# Shaping a nanobody against a DUF192 protein

The target is a bacterial DUF192 domain-containing protein.

Target sequence: MAWLTREGQVLASAEVAQTRAERRRGLLGRSDLEGVFVLKAKSLHTVGMKFAIDVAFCNAEGTVLRVLTVAPNRVTLPVLAAKSAIEAPAGAFRLWGVVPGDRLEVR

Starting nanobody, numbered sequentially along its chain: DVQLVESGGGLVQPGGSLRLSCAASGFTVSSTVMGWFRQAPGKEREFIGSISAGGGETFYAVSEKGRFTISRDNSKNTLYLQMNSLRPEDTAVYYCAALVLSSGRFQLYWGQGTLVTVSS

The two are predicted to dock like this:
């Protein structure tokens, strides 16, 4: 069982994918995303998705580099320093108050 | 239908205190991530703090410096914002927000806002 945390506070359950294909299989069969989905990526796309998501790109230390909301059928620009992408329900990072510079951990 | 209704705003003198309420309908506050935001004239809507689903852990923007406290009353299905040591800079429309499963997807819902004016 994995969890997304900030300074020891649990934000959500987390699923960790090794590839974009694993993420795609998990998301395409859903009407929404209840927890977060974590993968190694500098960019991502939402082609074929039926809902928007929030995305946080993080460096190797878990520091948030960029936060955005991505509509269905879009491709993001690469975030060159990113080592991971965290996908969450649309609006979730805003409601959690997650901003660039925050340190997130998957435990 | 999901609805959020803020109340408790008004005119208060600097140094005063005020408690805002956010009455929720169409979902249960104890199982829902919720938060408070504010928007001063000419500024972007600013995050104040949030409360987690289930355990009720709170998180606050660093800028609040311990003056504001978020709580909820599950029996009244209501979220609160206690504001102390108010300053003229706290003058804004205050909004509550919730991330609610509606029509098969999680969506961010907003209340209509309640105006807080801090002035001598």
């Amino acid at each position: 069982m994995a969890w997304l945390t900030r300074e020891g506070q649990v934000l959500a359950s987390a699923e960790v994918a090794q590839t974009r294909a694993e993420r795609r299989r998990g998301l395409l069969g859903r009407s929404d995303l209840e927890g977060v989905f974590v993968l190694k990526a500098k960019s991502l796309h939402t082609v074929g998705m039926k809902f928007a998501i929030d995305v946080a790109f993080c460096n190797a230390e878990g520091t948030v580099l960029r936060v955005l909301t991505v509509a269905p059928n879009r491709v993001t620009l690469p975030v060159l320093a990113a080592k991971s992408a965290i996908e969450a329900p649309a609006g979730a990072f805003r409601l959690w108050g997650v901003v660039p510079g925050d340190r997130l951990e998957v435990r | 239908d999901v609805q959020l209704v803020e109340s408790g705003g008004g005119l208060v003198q600097p140094g005063g205190s005020l408690r805002l309420s956010c009455a929720a309908s169409g979902f249960t506050v104890s199982s829902t991530v919720m938060g408070w935001f504010r928007q001063a004239p000419g500024k972007e809507r600013e995050f104040i703090g949030s409360i987690s689903a289930g355990g009720g852990e709170t998180f606050y923007a660093v800028s609040e410096k311990g003056r504001f406290t978020i709580s909820r009353d599950n029996s009244k299905n209501t979220l609160y914002l206690q504001m102390n040591s108010l300053r003229p800079e706290d003058t804004a429309v205050y909004y509550c927000a919730a991330l609610v499963l509606s029509s098969g997807r999680f969506q961010l819902y907003w209340g209509q806002g309640t105006l807080v004016t801090v002035s001598s």

All structures and binding outcomes here are computed predictions, untested by experiment.

## CDR1 and CDR3 against the target's strand and helix

What happens with V33Y in CDR1 and L99F, G104S and F106Q in CDR3? Predicted binding is much stronger, and this variant becomes the current lead. The binder shifts, and Tyr33 keeps valine's contact with target Leu95 while reaching Leu11 and Trp96 and hydrogen bonding to Arg6. Position 99 moves from target Ala92 to Ala12 and Trp96. Gln106 trades phenylalanine's packing for hydrogen bonds to target Ser13 and, backbone to backbone, Gly35. Ser104 has no steady contact. Aromatic packing and polar pairing may both contribute.

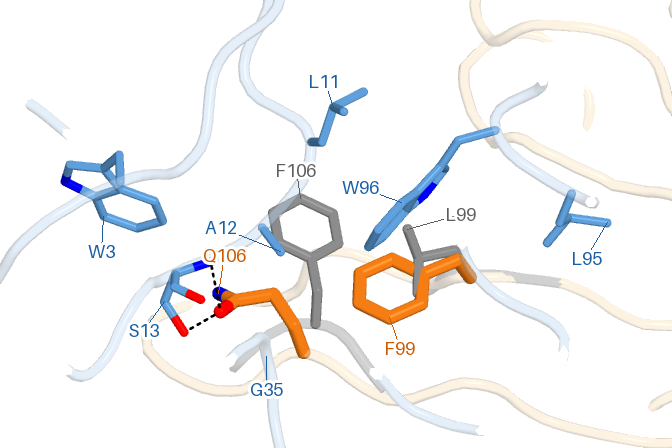
F106Q and L99F near target Ala12, Ser13 and Trp96, with the old binder laid onto the new pose, old side chains gray, new ones orange and target residues blue. These views use one predicted model apiece and draw its polar contacts as dashes; the text follows the consensus of the predictions, so the two can differ.

What about S31G in CDR1 with Q107R and L108V in CDR3? Predicted affinity is higher, making this the current lead. Val108 keeps target Pro89 and Ala92 and exchanges Gly91 for Leu95, which binder Phe37 and Ala97 now also touch. The smaller side chain may let the helix nestle closer. Arg107 only grazes the target, and position 31 stays clear.

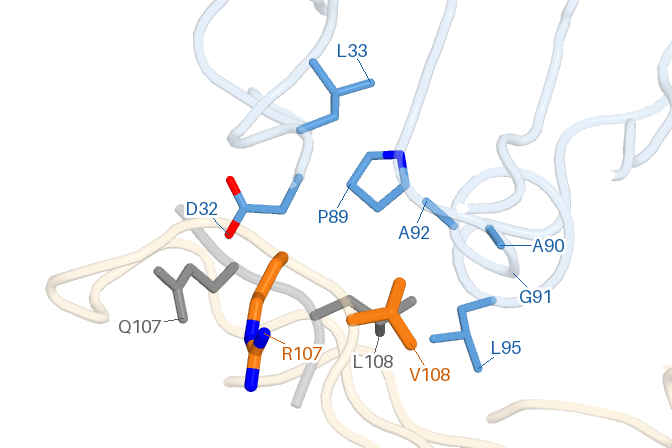
L108V and Q107R near target Leu33, Pro89, Ala92 and Leu95.

## CDR2 and CDR3 around the helix and acidic loop

How does F59V in CDR2 fare with L101P, R105N and R107K in CDR3? Predicted binding is much weaker, so the lead stands. No reliable pose emerges, leaving only the old contacts as clues. Asparagine cannot reproduce Arg105's salt bridges to target Asp32 and Glu34, and valine may miss Phe59's contacts with target Trp96 and Gly97.

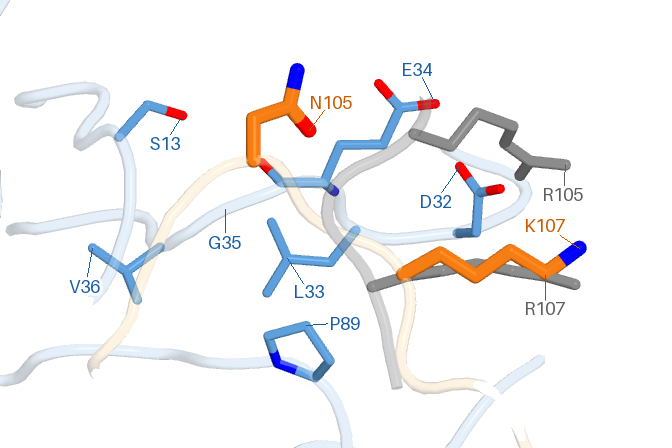
R105N and R107K, laid onto the earlier pose, near target Asp32 and Glu34.

And S50P in CDR2 with F99H and R105G? These are expected to hurt greatly and are dropped. The binder's placement is uncertain. Proline lacks the hydroxyl of Ser50, which hydrogen bonds to the backbone of target Leu95, histidine is more polar than Phe99, and glycine removes Arg105's charge.

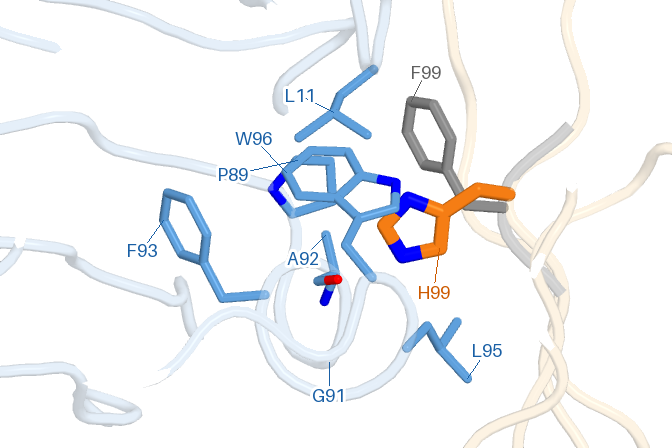
F99H, laid onto the earlier pose, near target Leu95 and Trp96.

What do S50L, F99V and V108L do? They are predicted to diminish binding sharply, and the lead is kept. No convincing pose is found. Leucine also lacks Ser50's hydroxyl, and valine may be too short to span target Ala12 and Trp96 as Phe99 does.

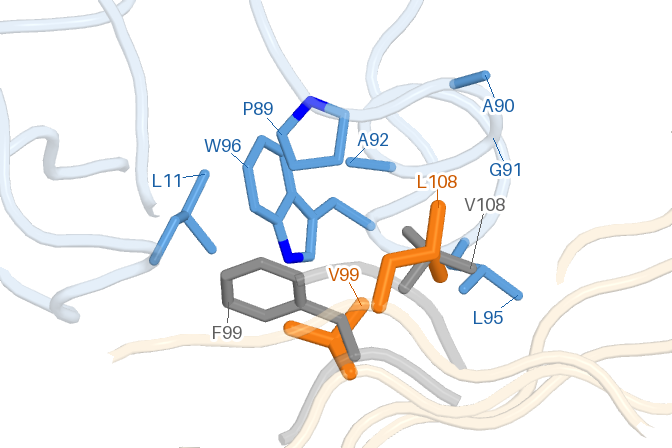
F99V and V108L, laid onto the earlier pose, near target Pro89, Leu95 and Trp96.

What follows from Y33L, F99L, L101I and V108L? Predicted affinity is far lower, so none is retained. Both aromatic rings at 33 and 99, which lie against target Trp96, are removed. Hydrophobicity alone may not replace their shape, though the new pose is too uncertain to tell.

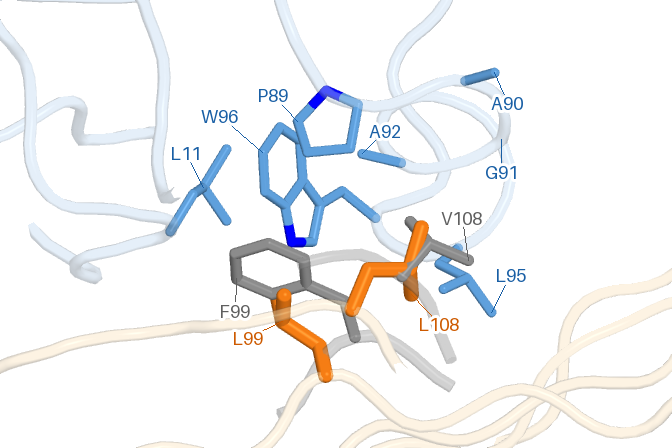
V108L and F99L near target Pro89, Ala92 and Trp96.

How do F59I, F99V, S104H and V108F compare? They are predicted to weaken binding greatly and are set aside. Ile59 loses target Trp96, Val99 exchanges target Ala12 for Leu95, and His104 makes only glancing contact. Binder Gln106 also loses its hydrogen bond to the backbone of target Ser13. Phe108 adds target Gly91, apparently too little to compensate.

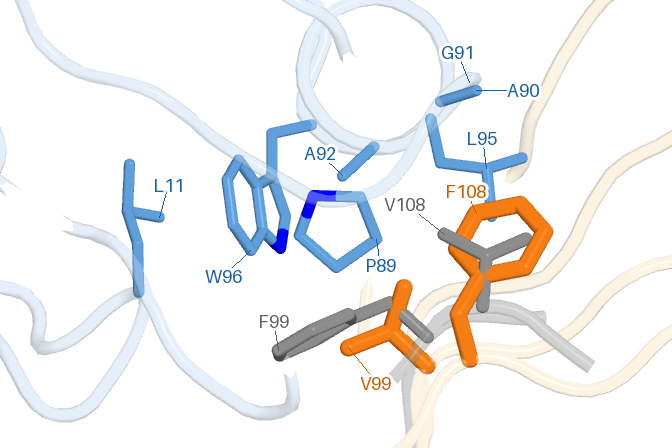
V108F and F99V near target Gly91, Leu95 and Trp96.

## CDR3 along the target strand

What comes of Y33I, F99L, Q106F and V108L? Predicted binding is far weaker, leaving the lead unchanged. The new contacts cannot be trusted, but phenylalanine has no counterpart to the amide of Gln106, which probably suits target Ser13.

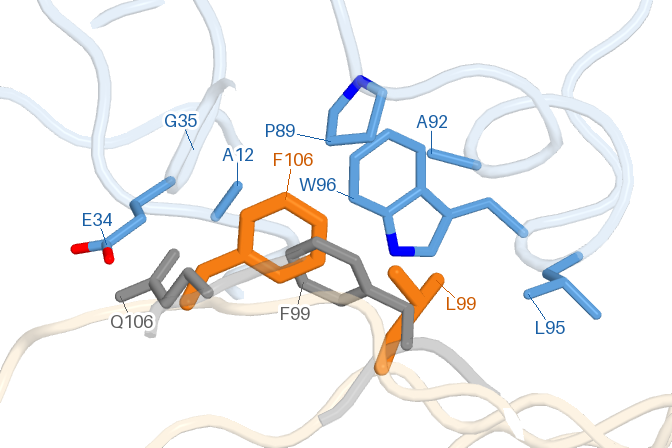
Q106F and F99L near target Ala12, Gly35 and Trp96.

What if Y33I, Q106F and V108L come with L101S instead? Predicted affinity is again much lower, even with Phe99 intact, and the lead stays. Phe106 lies along target Trp3 and Val10 through Ser13, keeping its backbone bond to target Gly35 but losing the Ser13 hydrogen bonds. Ile33 loses target Leu11, Ser101 disengages, and Leu108 holds only target Pro89. Broader packing at 106 seems not to repay these losses.

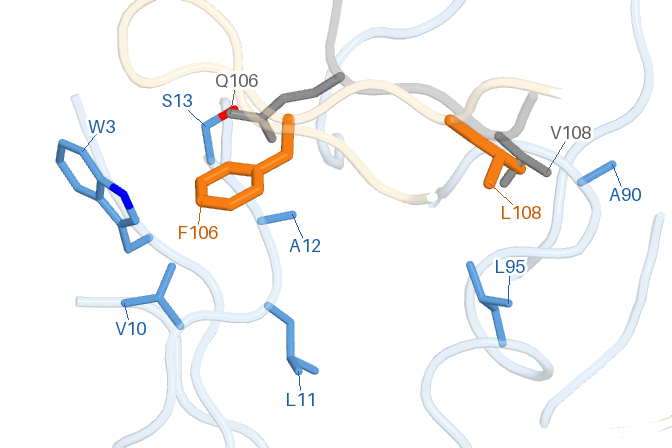
Q106F and V108L near target Trp3, Ala12, Ser13 and Leu95.

## The CDR2 edge

What is the effect of S52N, G54N and E57D in CDR2 with L101S? They are predicted to boost binding, and this variant becomes the current lead. Asn54 hydrogen bonds to target Gln9, where glycine made no contact, while positions 52 and 57 remain unengaged. Binder Phe59 gains target Val99, and Gln106 adds a backbone hydrogen bond to target Glu34. These gains may outweigh position 101 releasing target Val10 and Ala12, and Arg105 losing target Asp32.

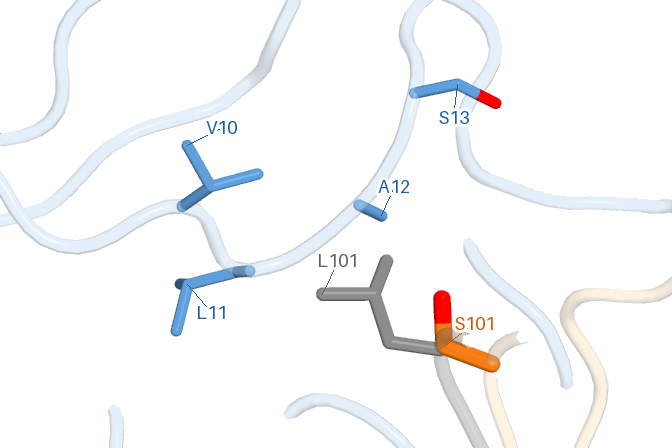
L101S beside target Val10, Leu11, Ala12 and Ser13.

Where do S50P, N54Y, F99Y and S104N take the design? Predicted binding is weaker, so they are not adopted. Tyr54 still bonds to target Gln9, and position 104 remains marginal. However, Pro50 loses the hydrogen bond to target Leu95, Tyr99 loses target Ala12, and binder Phe59 leaves target Gly97 and Val99. Any of these could matter.

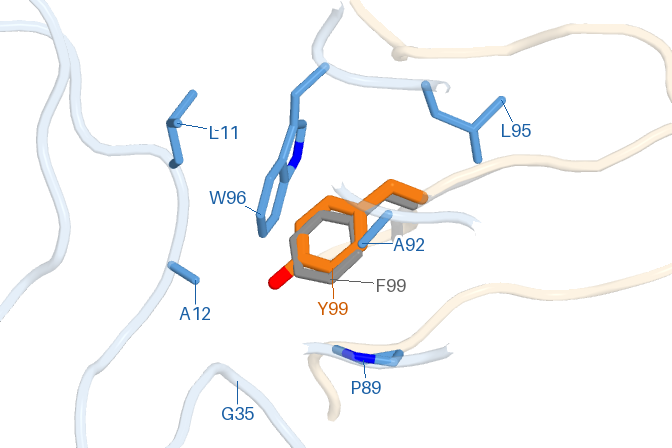
F99Y near target Ala12, Leu95 and Trp96.

## The hydrophobic centre and its polar rim

What about G35L in CDR1 with F99V, R105N and Q106W? The set is expected to hurt badly and is discarded. With no dependable pose, the causes are conjecture. Binder Gly35 just brushes target Leu95, so leucine may crowd it, while the other substitutions remove Phe99's ring, Arg105's charge and Gln106's amide.

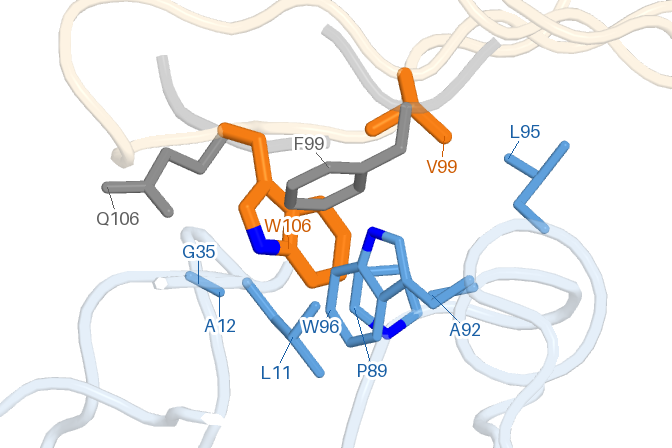
Q106W and F99V near target Ala12, Gly35 and Trp96.

How do F99R, Q106F and V108L fare? Predicted affinity is much lower, and the lead holds. The binder finds no clear placement. Arginine would bring charge to the nonpolar patch at target Ala12 and Trp96, while Phe106 forfeits side-chain hydrogen bonding.

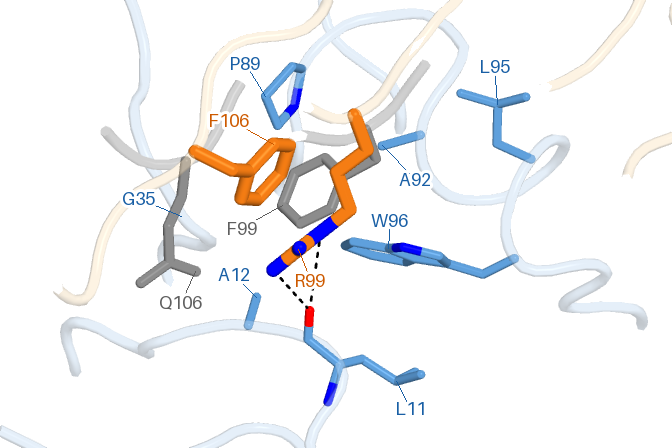
Q106F and F99R near target Ala12, Pro89 and Trp96.

What results from Y33D, S50N, F59N and F99L? They are predicted to weaken binding greatly and are not kept. In a shifted pose, Asp33 hydrogen bonds to target Trp96 but gives up tyrosine's packing. Asn50 loses the bond to target Leu95, Asn59 only skims the surface, and Asn54 parts from target Gln9. Small polar groups seem ill suited to covering this hydrophobic patch.

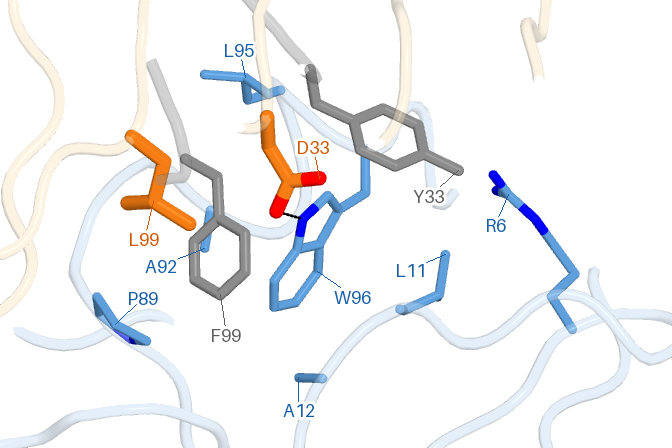
F99L and Y33D near target Arg6, Leu11, Leu95 and Trp96.

What if Y33V, N54G, F99L and Q106F restore their starting residues? Predicted binding is much weaker, and the lead remains. Val33 touches only target Leu95, and Gly54 loses target Gln9. Leu99 trades target Ala12 for Ala92 and Leu95, while Phe106 offers packing in place of glutamine's hydrogen bonds. Plentiful nonpolar contact appears insufficient by itself.

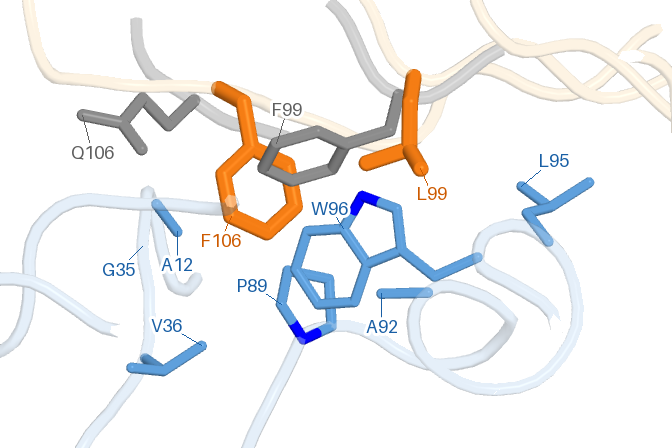
Q106F and F99L near target Ala12, Gly35, Ala92 and Trp96.

What do Y33R, R105L and R107W bring? They are predicted to diminish binding steeply and are rejected. No pose is well supported. Arg33 would put charge against target Leu11, Leu95 and Trp96, and the other substitutions erase the salt bridges from Arg105 to target Glu34 and from Arg107 to target Asp32.

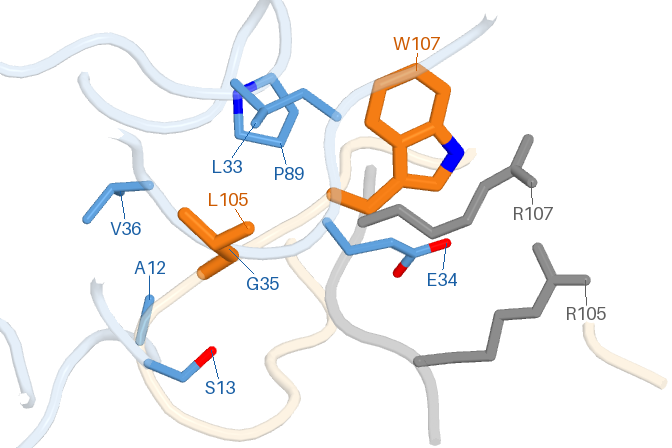
R105L and R107W, laid onto the earlier pose, near target Leu33 and Glu34.

## The whole interface

The best design carries S31G, V33Y, S52N, G54N, E57D, L99F, L101S, G104S, F106Q, Q107R and L108V. Its interface is confidently modelled, and its predicted binding is much stronger than the starting nanobody's.

Final sequence: DVQLVESGGGLVQPGGSLRLSCAASGFTVSGTYMGWFRQAPGKEREFIGSINANGGDTFYAVSEKGRFTISRDNSKNTLYLQMNSLRPEDTAVYYCAAFVSSSSRQRVYWGQGTLVTVSS

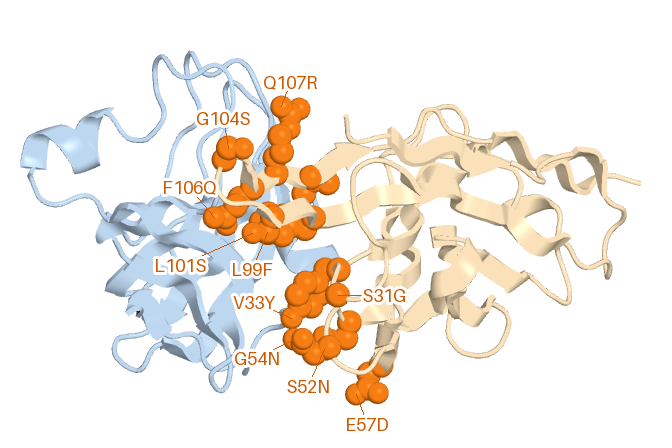
The final complex, with the target pale blue, the binder pale orange and side chains that differ from the start as orange spheres.

The predictions favor aromatic binder residues, Tyr33 and Phe99, over target Leu11, Ala12, Leu95 and Trp96, flanked by binder Phe59, compact Val108 and framework Phe37 and Phe47. Around this centre they favor hydrogen bonds from Gln106 to target Ser13, Glu34 and Gly35, from Ser50 to the target Leu95 backbone, and from Asn54 to target Gln9. They also favor positive charge beside the acidic loop, where binder Arg105 and Arg107 form salt bridges with target Glu34 and Asp32, respectively.

The predictions disfavor aliphatic or charged residues at binder positions 33 and 99, aromatics at 106, larger residues at 108, and replacing Ser50, Phe59 or Arg105. Every variant combines several substitutions, so each of these preferences is an inference from groups of changes.